# Tuning a nanobody against a bacterial N-acetyltransferase

Our starting design is a nanobody that meets a bacterial N-acetyltransferase mostly through its CDR3 loop. Every structure and binding outcome here is a prediction, with no measurement behind it.

Target: MLRIERIDPQSKAWQDFIVLCCEYFQRHWPTVYTNNSEAKIEELISSDLKQRFRQEDRGFFIMYLNDEPVAIANAWLSKDDDIILNVAEFYVRDEYHRHGLGKALWQNVISWGQSLGAVLVELETDGLKPANFFWKSLGLTVTHTAPRLRYSLTLVNK

Starting nanobody: QVQLVESGGGSVQAGGSLRLSCAASGSTSRIKVMGWFRQAPGKEREGVAALLKVNGETYYADSVKGRFTVSLDNAKNTVYLQMNSLKPEDTALYYCAANRDYGLLSFFFGKPFYWGQGTQVTVSA

Residues are numbered sequentially along each chain, not by an antibody scheme.

CDR3 lies along the target's helical L44, D48 and R52, and reaches strands bearing W76, E124 and R150. From CDR1, R30 pairs with the target's D80 and E122, while CDR2 rests on its Q51 and Q55. Each round tries one nanobody swap on the best design so far.

## Round 1: F109R

Problem: F109, in CDR3, packs against the target's V32. Does F109R improve predicted affinity?

Solution: No, it is far poorer. No reliable pose emerges, so the new contacts are unknown. A charged side chain probably makes a poor substitute for a ring on this hydrophobic spot.

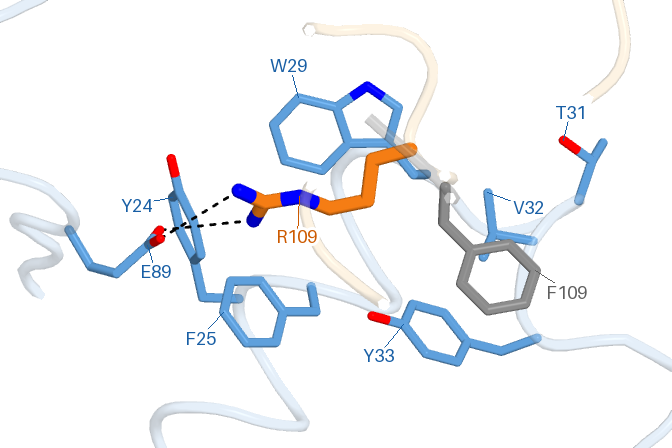
F109R near the target's W29 and V32, with the old side chain gray, the new one orange and target residues blue. Here and below, any dashes link polar atoms that lie close in one sampled model; only those that persist from model to model count as bonds in the text.

## Round 2: G110L

Problem: G110, in CDR3, only grazes the target's W29. Would you expect G110L to loosen the modelled hold?

Solution: Yes, it loosens. Leucine packs on the target's F25 and W29, but the nanobody's F113 loses touch with R150. The added packing may come at a cost further along the loop.

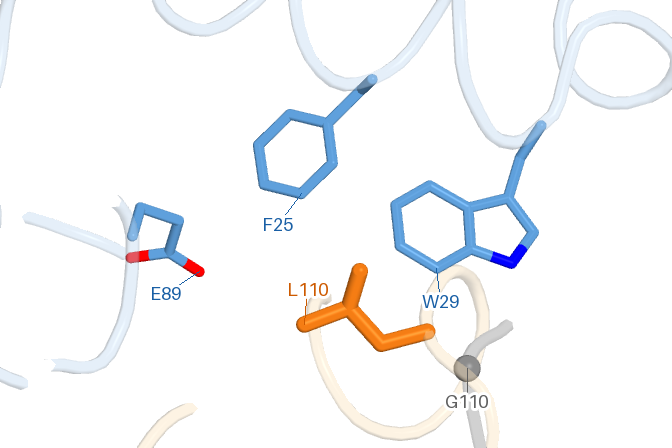
G110L beside the target's F25, W29 and E89.

## Round 3: Y102K

Problem: Y102, in CDR3, lies against the target's R52, Q55 and E56, hydrogen bonding to E56. Does Y102K compromise predicted binding?

Solution: No, it roughly matches the best design so far. Lysine keeps only the R52 contact and sits near the target's positive R54, while the nanobody's K111 gains a salt bridge to D126. The tyrosine seems dispensable.

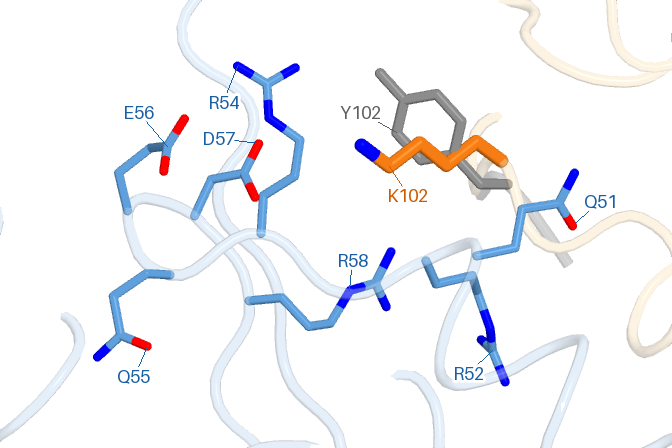
Y102K among the target's R52, R54, Q55 and E56.

## Round 4: S106G

Problem: S106, in CDR3, rests on the target's W29. Does S106G give better computed affinity?

Solution: No, poorer. Glycine makes no lasting contact, and the nanobody's Y102 slips off Q55 and E56. Serine's small side chain may help hold the loop in place.

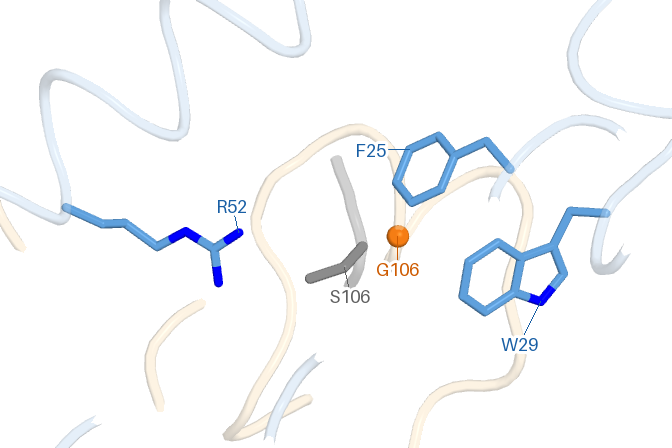
S106G near the target's F25, W29 and R52.

## Round 5: V54F

Problem: V54, in CDR2, packs on the target's Q55. Would V54F weaken the predicted grip?

Solution: No, the grip is about unchanged. The ring settles on the target's R54 instead, and the nanobody's R100 trades E122 for D80. Extra hydrophobic bulk apparently earns little on this polar surface.

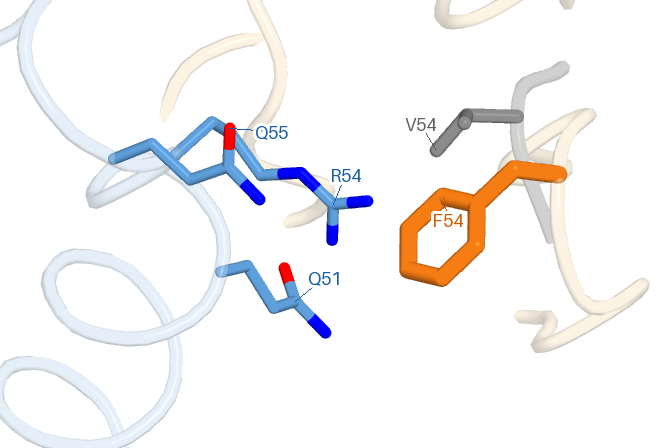
V54F beside the target's Q51, R54 and Q55.

## Round 6: V54N

Problem: Valine is still at position 54, against the target's Q55. Does V54N compromise modelled binding?

Solution: No, it comes out about level. Asparagine hydrogen bonds to Q55, while the nanobody's Y102 stops packing on R52. A neutral polar contact seems worth about as much as valine's packing.

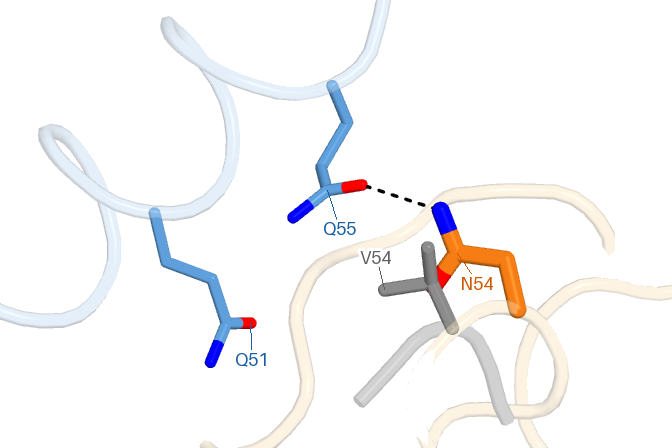
V54N with the target's Q51 and Q55.

## Round 7: D101S

Problem: D101, in CDR3, forms salt bridges with the target's R52 and R58, and both packs on and hydrogen bonds to W76. Does D101S raise predicted affinity?

Solution: No, it is far poorer. Serine still touches W76 and hydrogen bonds to E56 and R58, but the salt bridges vanish. The arginines likely need a negative partner between them.

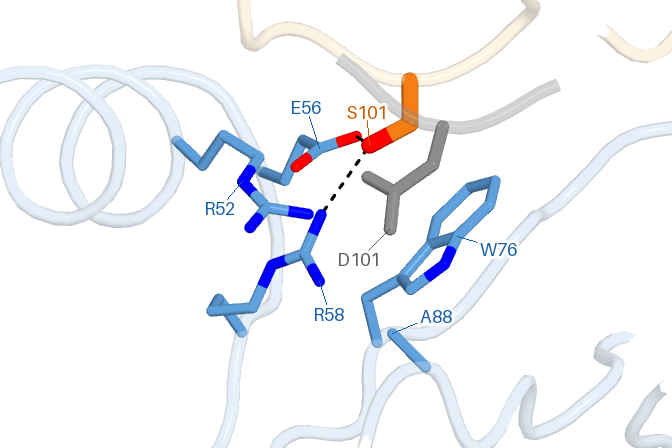
D101S among the target's R52, E56, R58 and W76.

## Round 8: G103H

Problem: G103, in CDR3, lightly brushes the target's D48 and R52. Would you expect G103H to loosen the computed hold?

Solution: Yes, greatly. Histidine packs on the target's I45, D48 and L49 and hydrogen bonds to D48 and E89. However, the nanobody's L52 leaves Q51 and its R30 rearranges. The new contacts don't explain the loss; perhaps the loop needs glycine's small size or backbone freedom.

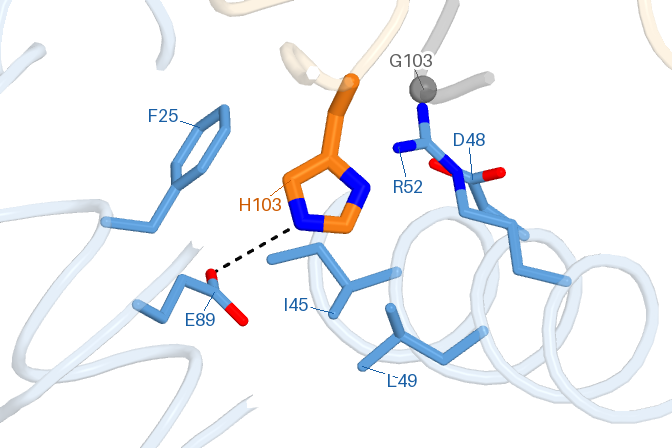
G103H near the target's I45, D48, L49 and E89.

## Round 9: V54E

Problem: Back in CDR2, V54 rests on the target's Q55. Does V54E compromise predicted binding?

Solution: No, it's an improvement, and V54E carries forward. Glutamate forms a salt bridge with the target's R54. The nanobody's Y102 also shifts onto R54, and its K111 pairs with D126. Since phenylalanine and asparagine made little difference, the negative charge is the likely cause.

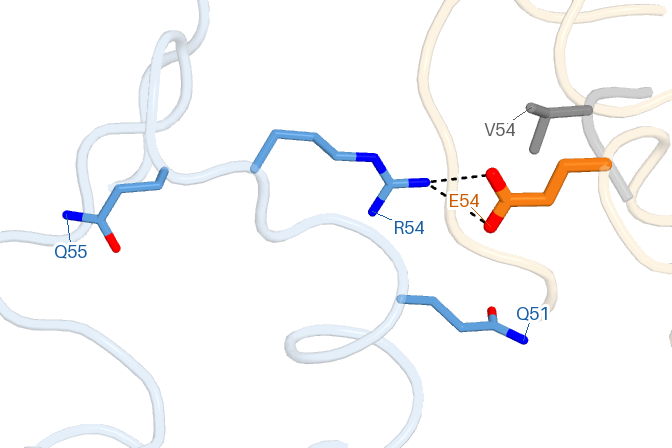
V54E beside the target's Q51, R54 and Q55.

## Round 10: R30H

Problem: R30, in CDR1, now packs against the target's D80 and forms a salt bridge with it. Does R30H improve modelled affinity?

Solution: No, it is about equal, so arginine stays. Histidine scarcely reaches D80, while the nanobody's framework W115 picks up packing on P147. That salt bridge appears to contribute little.

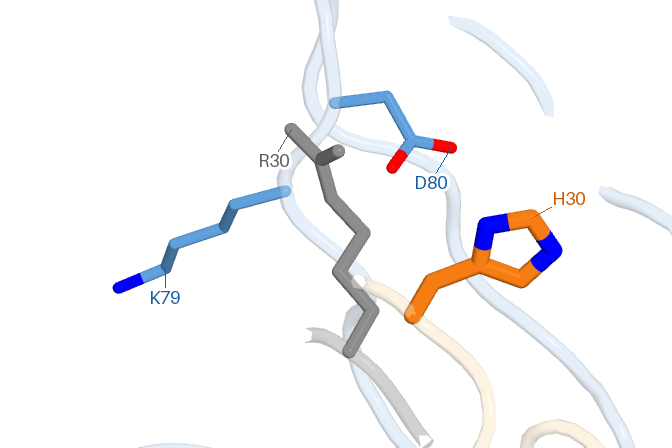
R30H next to the target's K79 and D80.

## Round 11: S106E

Problem: S106 touches the target's W29 and now also makes a backbone hydrogen bond to D48. Would S106E loosen the predicted hold?

Solution: Yes, by a lot. Glutamate pairs with the target's R52 but lands near its negative E89. The pose shifts, breaking the bridge between the nanobody's E54 and the target's R54. With glycine also worse, this spot seems to suit a small, neutral side chain.

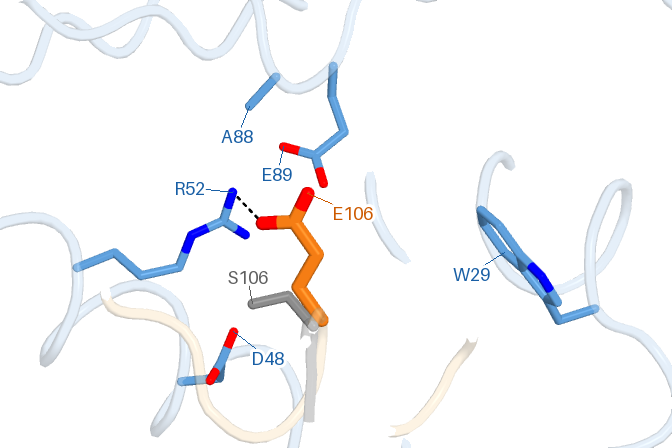
S106E among the target's W29, D48, R52 and E89.

## Round 12: F113R

Problem: F113, in CDR3, now packs only on the target's R150. Does F113R compromise computed binding?

Solution: No, it improves it, and F113R joins V54E. Arginine keeps the R150 packing and adds a salt bridge with the target's E124. That pairing presumably outweighs the repulsion from R150.

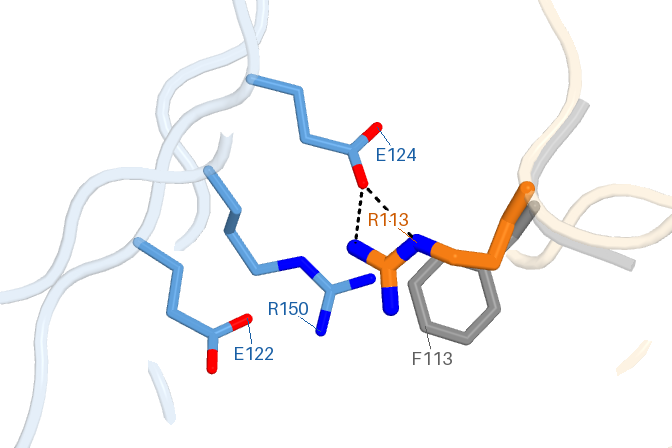
F113R with the target's E122, E124 and R150.

## Round 13: G110E

Problem: G110 still just skims the target's W29. Does G110E give better predicted affinity?

Solution: No, about the same, so glycine stays. Glutamate packs on the target's W29 but sits near its like-charged E89, and these effects may cancel. There is evidently room for a side chain, so size alone doesn't explain leucine's result.

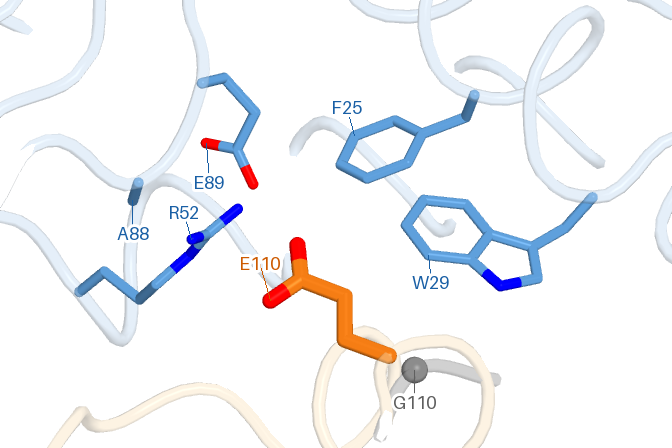
G110E near the target's F25, W29 and E89.

## Round 14: Y102G

Problem: Y102 now lies on the target's R52 and R54. Would you expect Y102G to loosen the modelled hold?

Solution: No, it tightens it, and the swap is kept. Glycine's backbone hydrogen bonds to the target's Q55, and the nanobody's S106 gains a hydrogen bond to D48. Lysine had already suggested the ring was optional; having no side chain may let the loop settle better.

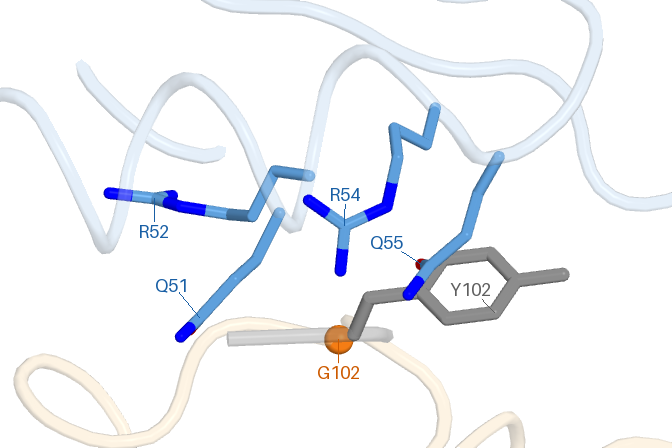
Y102G among the target's Q51, R52, R54 and Q55.

## Round 15: L104P

Problem: L104, in CDR3, packs on the target's Q51 and makes backbone hydrogen bonds to D48 and Q51. Does L104P compromise predicted binding?

Solution: Yes, severely. Proline is left with a glancing touch on D48, and the nanobody's S106 comes off W29. Proline has no backbone NH to donate and restricts the loop's shape, which probably explains the loss.

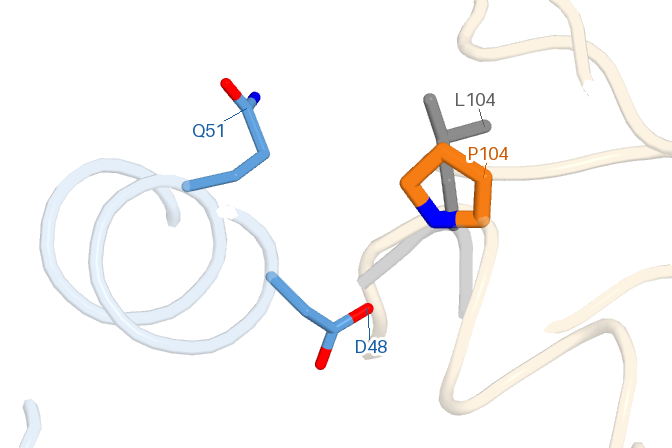
L104P beside the target's D48 and Q51.

## The final design

The best design overall carries V54E/Y102G/F113R. It is predicted to bind far better than the start, with a confidently modelled interface.

Final nanobody: QVQLVESGGGSVQAGGSLRLSCAASGSTSRIKVMGWFRQAPGKEREGVAALLKENGETYYADSVKGRFTVSLDNAKNTVYLQMNSLKPEDTALYYCAANRDGGLLSFFFGKPRYWGQGTQVTVSA

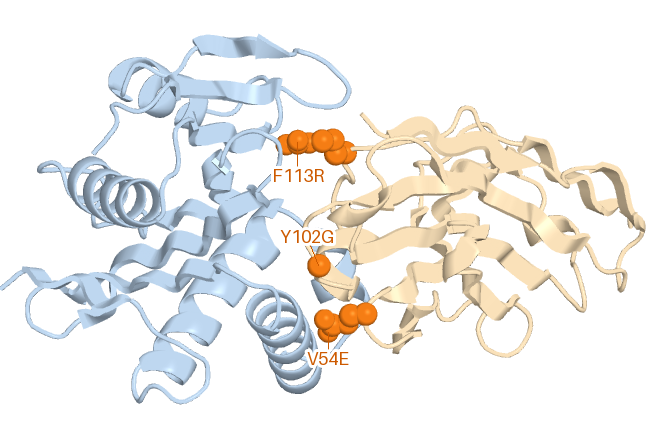
The final complex, with the target pale blue, the nanobody pale orange and the changed side chains as orange spheres.

## What this target wants

The predictions favor a CDR3 that follows the target's helix closely. That means glycines at 102 and 103, a backbone at 104 and 105 free to hydrogen bond with the target's D48, and serine at 106 against its W29. The nanobody's L105 covers L44 and I45, and its F109 covers W29 and V32; both are hydrophobic contacts, though only 109 was tested.

They also favor well-placed charges: aspartate at 101 for the target's R52 and R58, glutamate at 54 for its R54, and arginine at 113 for its E124. Position 30 looks more forgiving.

The swaps to avoid, by these predictions, are those that neutralize 101, put bulk at 103 or proline at 104, or place glycine or glutamate at 106, arginine at 109 or leucine at 110. A new contact seems to help only when the rest of the interface can accommodate it.